Client: The target is L-dopachrome isomerase from Peronosporaceae, possibly just one domain of it. The binder is a nanobody, numbered sequentially along its chain.

Target sequence: MPYASVTSNVARCSVDYSAASTAIAETLEESLGFPAQFMMVELNLDVPMILGLNDEPTAYAQVRCIGRIDAERNPKTIAALTKTISEHLKVPAERVYVVLESVKVGNWGANGTTVIPPTN

Starting nanobody: QVQLQESGGGLVQPGGSLRLSCAASGSIDRIFQMGWYRQDPGKGRELVALITDSGKKRYAGSVKGRFTISRDNAKNTVYLEMSSLKPEDTAVYYCNALIVNSLGYVEEFWGQGTQVTVSS

Here is the predicted structure of the unmutated complex.
Amino acid sequence: MPYASVTSNVARCSVDYSAASTAIAETLEESLGFPAQFMMVELNLDVPMILGLNDEPTAYAQVRCIGRIDAERNPKTIAALTKTISEHLKVPAERVYVVLESVKVGNWGANGTTVIPPTN
Amino acid sequence: QVQLQESGGGLVQPGGSLRLSCAASGSIDRIFQMGWYRQDPGKGRELVALITDSGKKRYAGSVKGRFTISRDNAKNTVYLEMSSLKPEDTAVYYCNALIVNSLGYVEEFWGQGTQVTVSS
């Protein structure tokens, strides 16, 4: 189950939260090839943050996913997610950081068990 | 050394039917997901259908009600039953598999592609 956390110092009242969260999920559905209904998106706004020693608009995205995090896909995923975040949060692309992290299937739980239960 | 072998493509008239098969072979511990994508020349690959380890199915909106994905776990084989075919369904169809490797991460594998042509 993919998970995305986006944190920014932009004001919550300046962002259409529902539209932004949905756009992030749809961007990752296209980039990672997993259905959006399995996508958890956390959008945290009004968070004190600086980048380059100033508090101009900035955002940090952390994506965790089982599979499809690799050197060939990553540039496209990063570019697409950066564009979506920049457009919806009004953050310049150069002030958006994205980190992609692959997760072992045995380390991901859902409904009280690992996503793929052990066969032994 | 996982290999995906596709079969079943071909030329069919509008309204016709085809069945695509994809068999996974090699050192396979656990298959996380299998599916079908399609691609026109010079374009990106688009999801057609997928089936998860638990048997959940997803379809692209353009094929819902006309295509059916199924899986034979004993044979590590996925099928795509395609009916009511339209000229818009013409594409190269690729099998995709997400397979758990020996480190517990998911690796992505693609088949060679099989051409489906819908033309009168």

What does the site look like?

Consultant: It is mostly loops and helices. The target offers hydrophobic side chains around Phe34, Ile66, Val105 and Ile116, and positive charge at Arg68 and Arg73. All structures and binding effects here are computed, not measured. Each mutant is compared with the template, the best design so far.

Client: Take K56A/Y105L. The binder's Lys56 in CDR2 has no steady contact, while Tyr105 in CDR3 lies against target Ser102, Val103 and Lys104. Does affinity go up or down?

Consultant: Down, by prediction, with no reliable binding pose. Leucine may cover that stretch less well than a broad ring, though the two substitutions can't be separated.

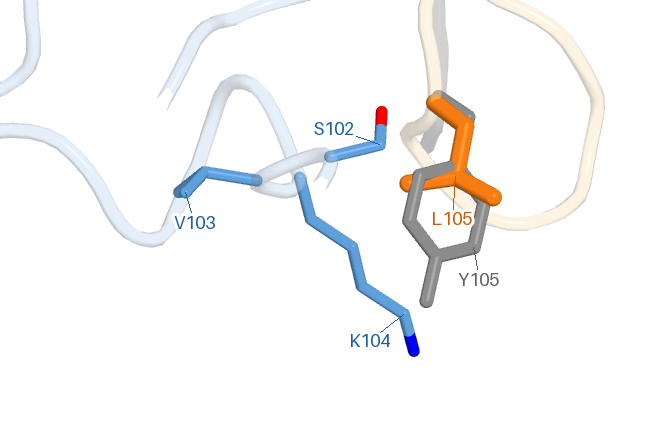
Y105L beside target Ser102, Val103 and Lys104, with the old side chain gray, the new one orange and the target blue. Here and below, any dashes link polar atoms that lie close in one sampled model; the text counts only contacts that most of the models share.

Client: The binder's Glu108 in CDR3 forms salt bridges with target Arg68 and Arg73, though it also sits near target Asp70. Is E108Q likely to hurt?

Consultant: Yes, it is predicted to hurt, leaving the placement uncertain. Glutamine keeps the size but drops the charge, so attraction to the arginines probably outweighs any repulsion from the aspartate.

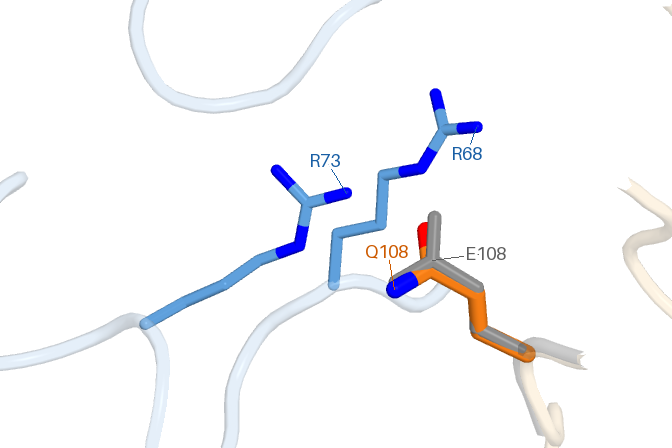
E108Q overlaid on the template's pose, with target Arg68 and Arg73.

Client: The binder's Gln33 in CDR1 only grazes target Phe34 and Arg68, and Lys56 has no regular partner. Does Q33D/K56Y improve binding?

Consultant: No, predicted binding is on a par. Asp33 brushes target Phe34, while Tyr56 rests on target Pro35, Gln37 and Phe38 and hydrogen-bonds to Gln37. The contacts don't explain why this brings no gain.

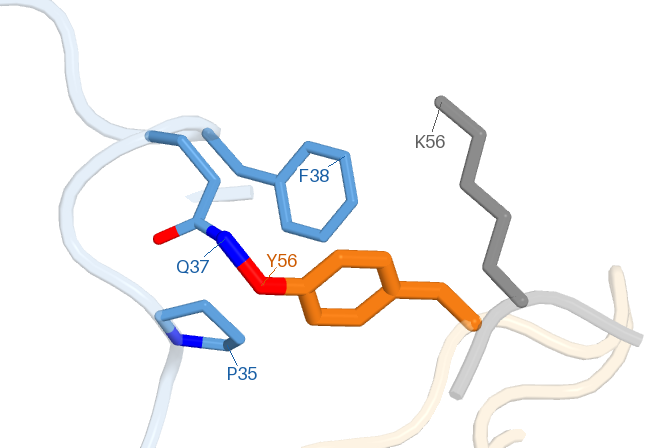
K56Y with target Pro35, Gln37 and Phe38.

Client: In CDR3, Leu98 sits against target Phe34 and Arg68, and Glu108 pairs with the target's arginines. Tell me plainly whether L98R/E108Y helps or harms.

Consultant: It harms predicted binding, and no convincing complex emerges. Removing an acid and adding a positive charge beside target Arg68 could each be costly.

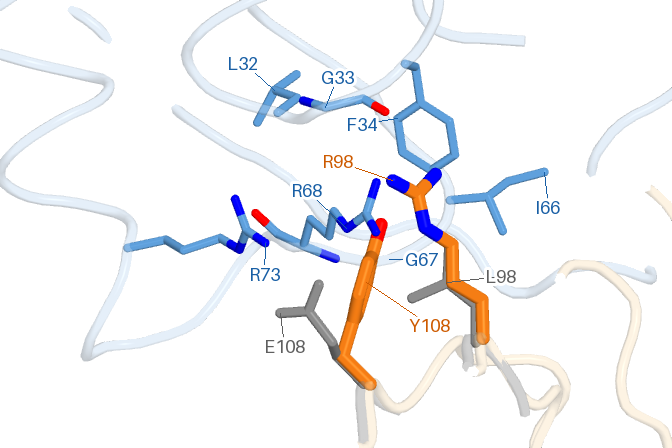
L98R/E108Y overlaid on the template's pose, with target Phe34, Ile66, Arg68 and Arg73.

Client: Arg30 in CDR1 touches target Ile116 and Thr119 and hydrogen-bonds to the backbone of target Pro117. Leu50 in CDR2 has no stable contact. Which way does R30S/L50E push affinity?

Consultant: Down, in the prediction, without a trustworthy pose. Serine probably lacks the reach for that backbone bond, but the new charge at binder position 50 may share the blame.

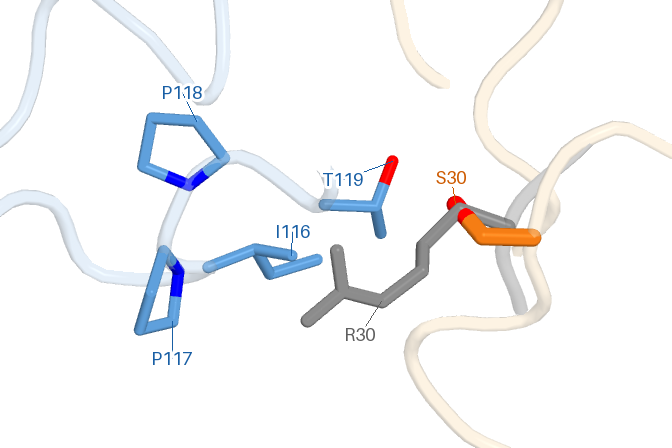
R30S overlaid on the template's pose, with target Ile116, Pro117, Pro118 and Thr119.

Client: Phe32 in CDR1 nestles among target Phe34, Ile66, Val105, Val115 and Ile116. Val106 in CDR3 meets target Ile66 and Gly67. Would F32Y/V106L hurt the interaction?

Consultant: Yes, it is expected to, and the binder finds no clear position. A hydroxyl may be unwelcome in such hydrophobic surroundings, or the larger leucine may crowd the target's loop.

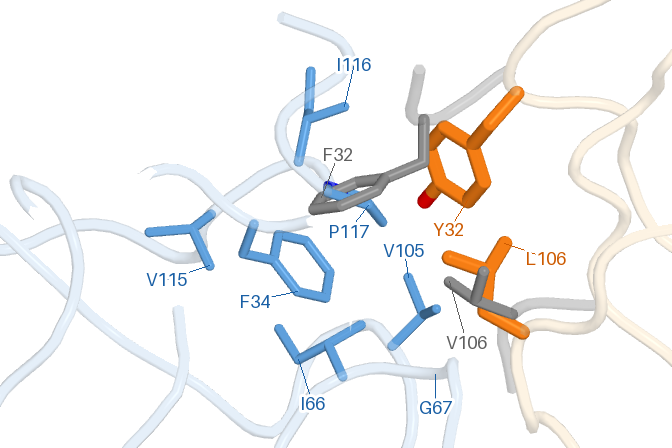
F32Y/V106L with target Phe34, Ile66, Gly67, Val105 and Ile116.

Client: F32V/L103I changes that same phenylalanine, along with CDR3's Leu103, which only skims target Lys104. Is binding improved?

Consultant: No, predicted binding declines, and the docking is unreliable. Valine probably leaves much of the ring's space empty. The substitution at 103 looks milder but isn't tested alone.

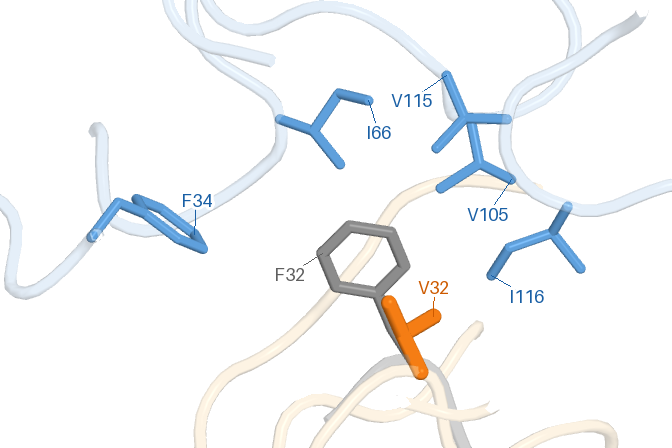
F32V overlaid on the template's pose, with target Phe34, Ile66, Val105, Val115 and Ile116.

Client: And F32I/G104N? Besides Phe32 in its hydrophobic patch, it replaces CDR3's Gly104, whose backbone hydrogen-bonds to that of target Val105. Help or harm?

Consultant: Harm, as modelled, again with no dependable pose. Isoleucine is hydrophobic but branched, so it may be a poor substitute for a flat ring. Asparagine's part is unknown.

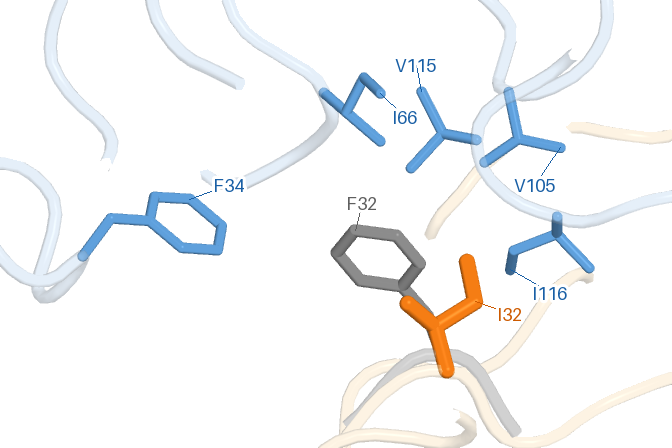
F32I overlaid on the template's pose, with target Phe34, Ile66, Val105, Val115 and Ile116.

Client: Back to the binder's Glu108 and its salt bridges to target Arg68 and Arg73. Does E108D move affinity up or down?

Consultant: Up, by a large predicted margin, and this mutant becomes the template. Asp108 keeps both bridges. The framework's Tyr37 gains a hydrogen bond to the backbone of target Gly33, and binder Leu47 and Leu50 now meet target Pro35 and Phe38 respectively, while binder Val106 loses target Gly67. The shorter acid may let the nanobody seat more closely while keeping its charge pairing.

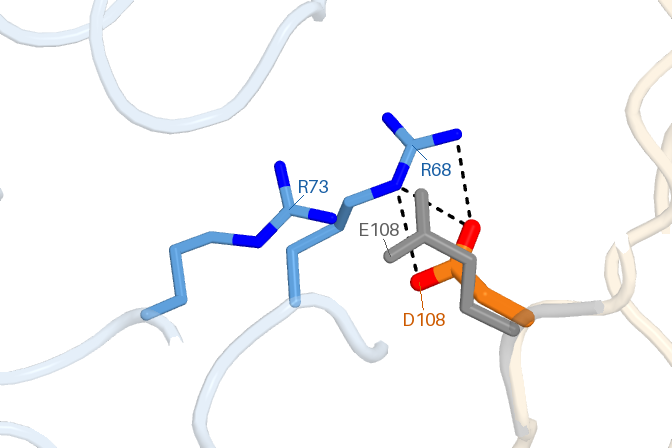
E108D with target Arg68 and Arg73.

Client: In this template, the binder's Phe32 touches target Ile66, Val105, Val115 and Ile116. Is F32M likely to hurt?

Consultant: Yes, the predicted loss is large, and no credible pose remains. This substitution stands alone, so it points directly at the phenylalanine. Methionine is hydrophobic too, which suggests the ring's shape and rigidity matter.

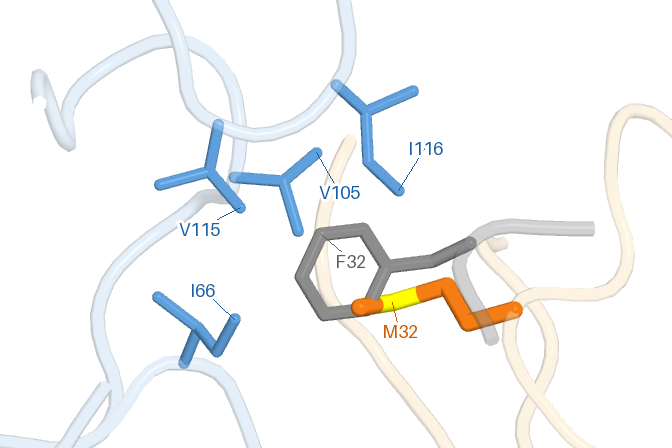
F32M with target Ile66, Val105, Val115 and Ile116.

Client: The binder's Arg30 now leans on target Ile116 and still bonds to the backbone of target Pro117. Does R30E bind better than the template?

Consultant: No, predicted binding falls sharply, with the placement in doubt. Arginine can donate a hydrogen bond to a backbone carbonyl, whereas glutamate's carboxylate cannot and may be repelled.

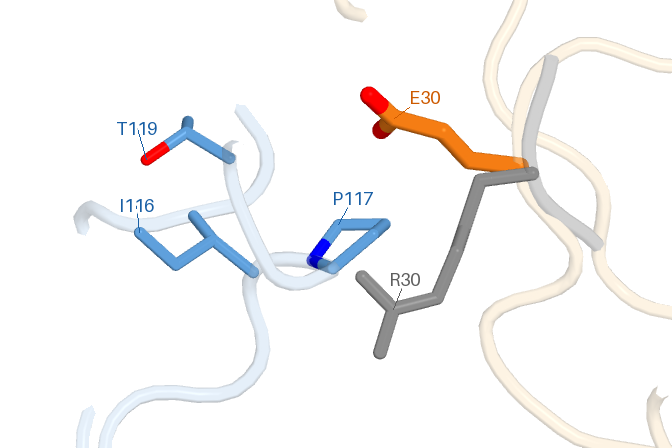
R30E with target Ile116, Pro117 and Thr119.

Client: Arg58 in CDR2 lies on target Pro35 and Phe38, and binder Gly104 has its backbone bond to target Val105. Does R58Y/G104E help or harm?

Consultant: It helps greatly in the prediction, so both substitutions enter the template. Tyr58 covers target Pro35 and Gln37. Glu104 keeps the backbone bond and rests against target Lys104. Binder Lys56 picks up target Phe38, while binder Arg30 and Phe32 lose target Ile116 and Val105 respectively. A ring suits a proline surface and an acid suits a neighbouring lysine, but neither substitution can claim the gain alone.

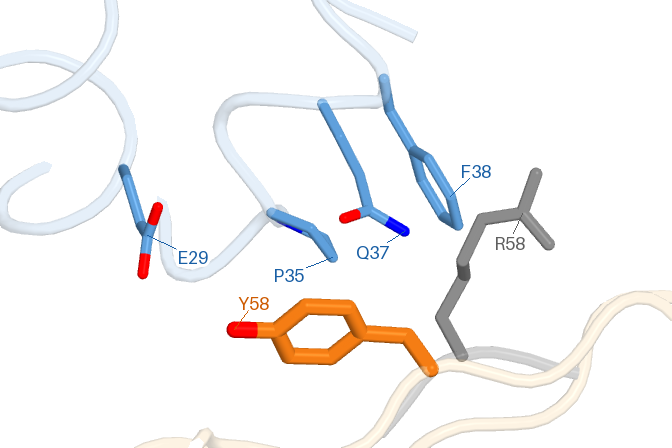
R58Y with target Glu29, Pro35, Gln37 and Phe38.

Client: Binder Leu98 contacts target Phe34 and Arg68, and Leu103 just reaches target Lys104. What does L98Q/L103F do to affinity, up or down?

Consultant: Neither, the prediction suggests. Gln98 keeps target Phe34 but lets go of Arg68, and Phe103 stays peripheral. Elsewhere, CDR1 regains its lost contacts while CDR2 sheds some, so the shifts may offset each other.

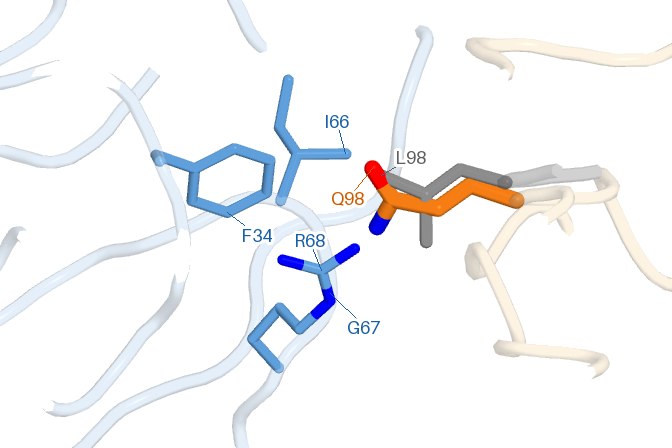
L98Q with target Phe34, Ile66, Gly67 and Arg68.

Client: In CDR2, Thr52 touches target Phe38, and Tyr58 touches target Pro35 and Gln37. Is T52R/Y58K likely to hurt?

Consultant: Yes, severely by prediction, with no well-defined complex. Long, positive side chains may be hard to fit against this largely nonpolar patch, though either substitution could be responsible.

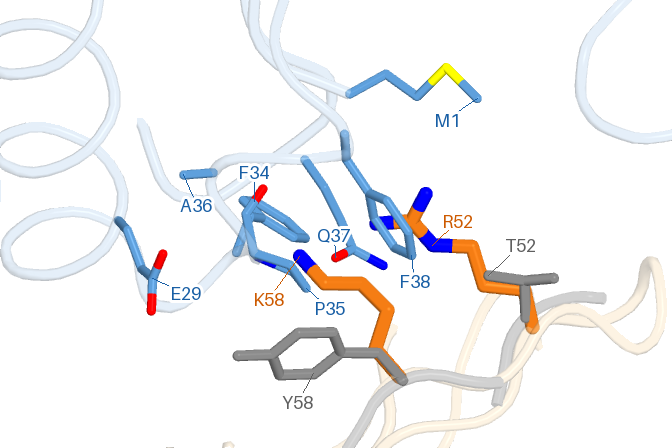
T52R/Y58K overlaid on the template's pose, with target Glu29, Pro35, Gln37 and Phe38.

Client: Asp29 in CDR1 grazes target Thr119, and binder Arg30 hydrogen-bonds to both Thr119 and the Pro117 backbone. Does D29Y/R30K improve on the template?

Consultant: No, predicted binding declines. Tyr29 finds no lasting partner, and Lys30 lies on target Ile116 without either hydrogen bond. Binder Asp53 also loses target Ile116, and Tyr58 loses target Gln37. Positive charge alone seems unable to replace arginine's broad bonding group, although the tyrosine may contribute.

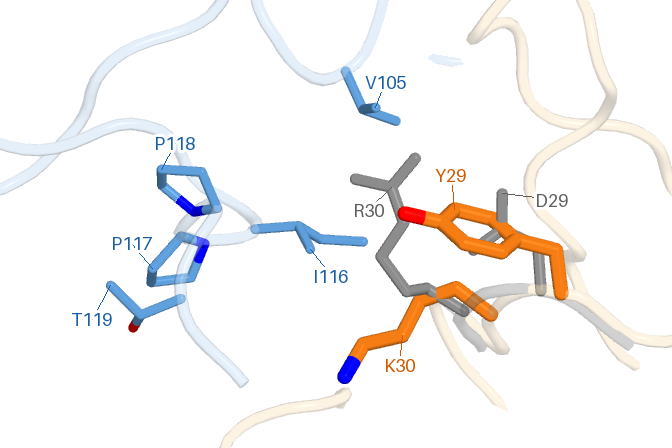
D29Y/R30K with target Ile116, Pro117, Pro118 and Thr119.

Client: Binder Tyr58 rests on target Pro35 and Gln37, and Asn96 in CDR3 hydrogen-bonds to target Arg68. Plainly, does Y58F/N96S help or harm?

Consultant: Neither, really, as computed. Phe58 keeps the same partners, and Ser96 still bonds to the arginine. The tyrosine's hydroxyl looks dispensable, and another small polar side chain seems adequate at 96.

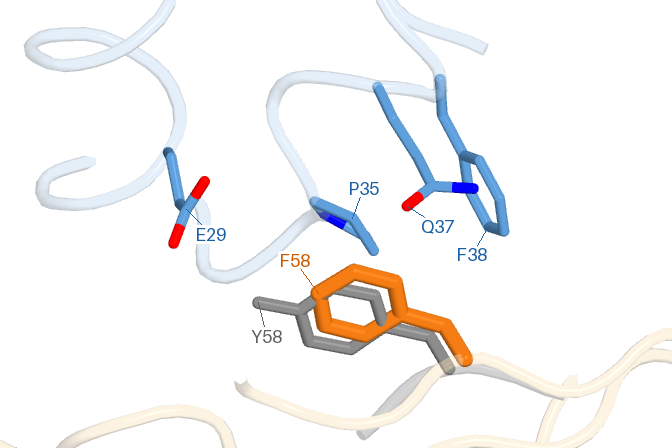
Y58F with target Glu29, Pro35, Gln37 and Phe38.

Client: Binder Glu104 touches target Lys104 and bonds to the backbone of target Val105, while binder Val106 meets target Ile66. Does E104G/V106A raise or lower affinity?

Consultant: Neither, by prediction. Gly104 keeps the backbone bond, and Ala106 makes only glancing contact with target Ile66, Gly67 and Val105. Binder Arg30 and Phe32 recover target Ile116 and Val105. Unless such shifts compensate, the glutamate adds little, hinting that position 58 matters more in R58Y/G104E.

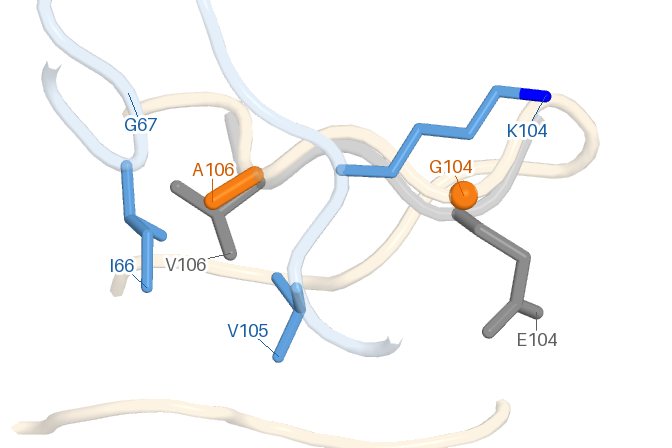
E104G/V106A with target Ile66, Gly67, Lys104 and Val105.

Client: Asp53 in CDR2 contacts target Ile116, and Val100 in CDR3 contacts target Val105. Would D53E/V100T hurt?

Consultant: No, the predicted interaction stays about the same. Both new residues keep those partners, probably because glutamate preserves the charge and threonine the shape. Binder Leu103 gains a backbone hydrogen bond to target Val105, while binder Arg30 lies less snugly on target Thr119.

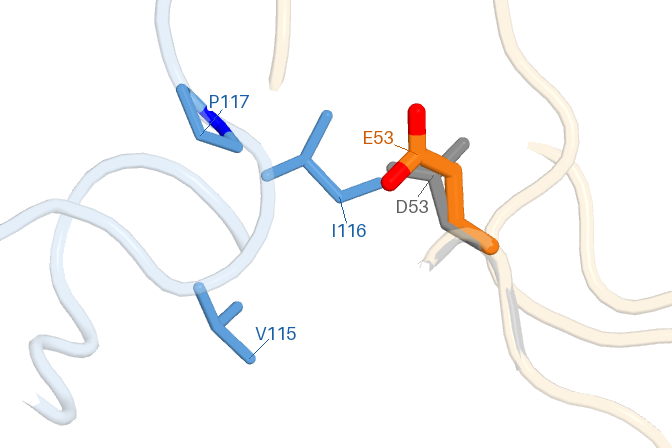
D53E with target Val115, Ile116 and Pro117.

Client: Y58S replaces the binder's ring on target Pro35 and Gln37. Has binding improved?

Consultant: No, it is predicted to be on a par. Ser58 touches target Pro35 and Phe38, so a ring isn't required. The gain with R58Y/G104E may owe more to removing arginine than to adding tyrosine. That would fit the T52R/Y58K result, though it remains an inference.

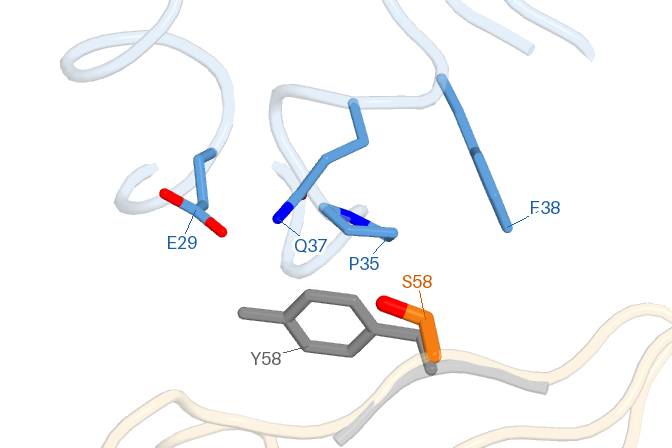
Y58S with target Glu29, Pro35, Gln37 and Phe38.

Client: Which design comes out best overall?

Consultant: The one carrying R58Y/G104E/E108D. It is predicted to bind far better than the starting nanobody, with a confidently modelled interface.

Its sequence: QVQLQESGGGLVQPGGSLRLSCAASGSIDRIFQMGWYRQDPGKGRELVALITDSGKKYYAGSVKGRFTISRDNAKNTVYLEMSSLKPEDTAVYYCNALIVNSLEYVEDFWGQGTQVTVSS

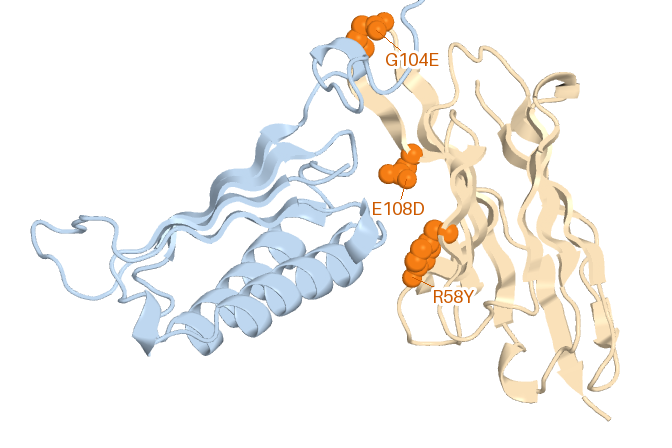
The whole final complex, with the target pale blue, the binder pale orange and side chains that differ from the start as orange spheres.

Client: What does this target want from a binder?

Consultant: The predictions favor a short acid at binder position 108 facing target Arg68 and Arg73, phenylalanine at 32 against target Ile66 and Ile116, and arginine at 30 bonding to target Pro117 and Thr119. These have the clearest support.

Around them, the favored design keeps a backbone bond from position 104 to target Val105, Tyr105 along target residues 102 to 104, and Tyr37 and a small polar residue at 96 bonding to target Arg68. Its Leu47 and Leu50 cover target Pro35 and Phe38, where an uncharged residue at 58, large or small, also suits. Binder positions 53, 98, 100, 103 and 106 tolerate some change.

The predictions argue against neutralizing 108, replacing Phe32 even with another hydrophobic residue, or giving up Arg30. Less certainly, since those substitutions come in pairs, they disfavor positive side chains at 52, 58 and 98.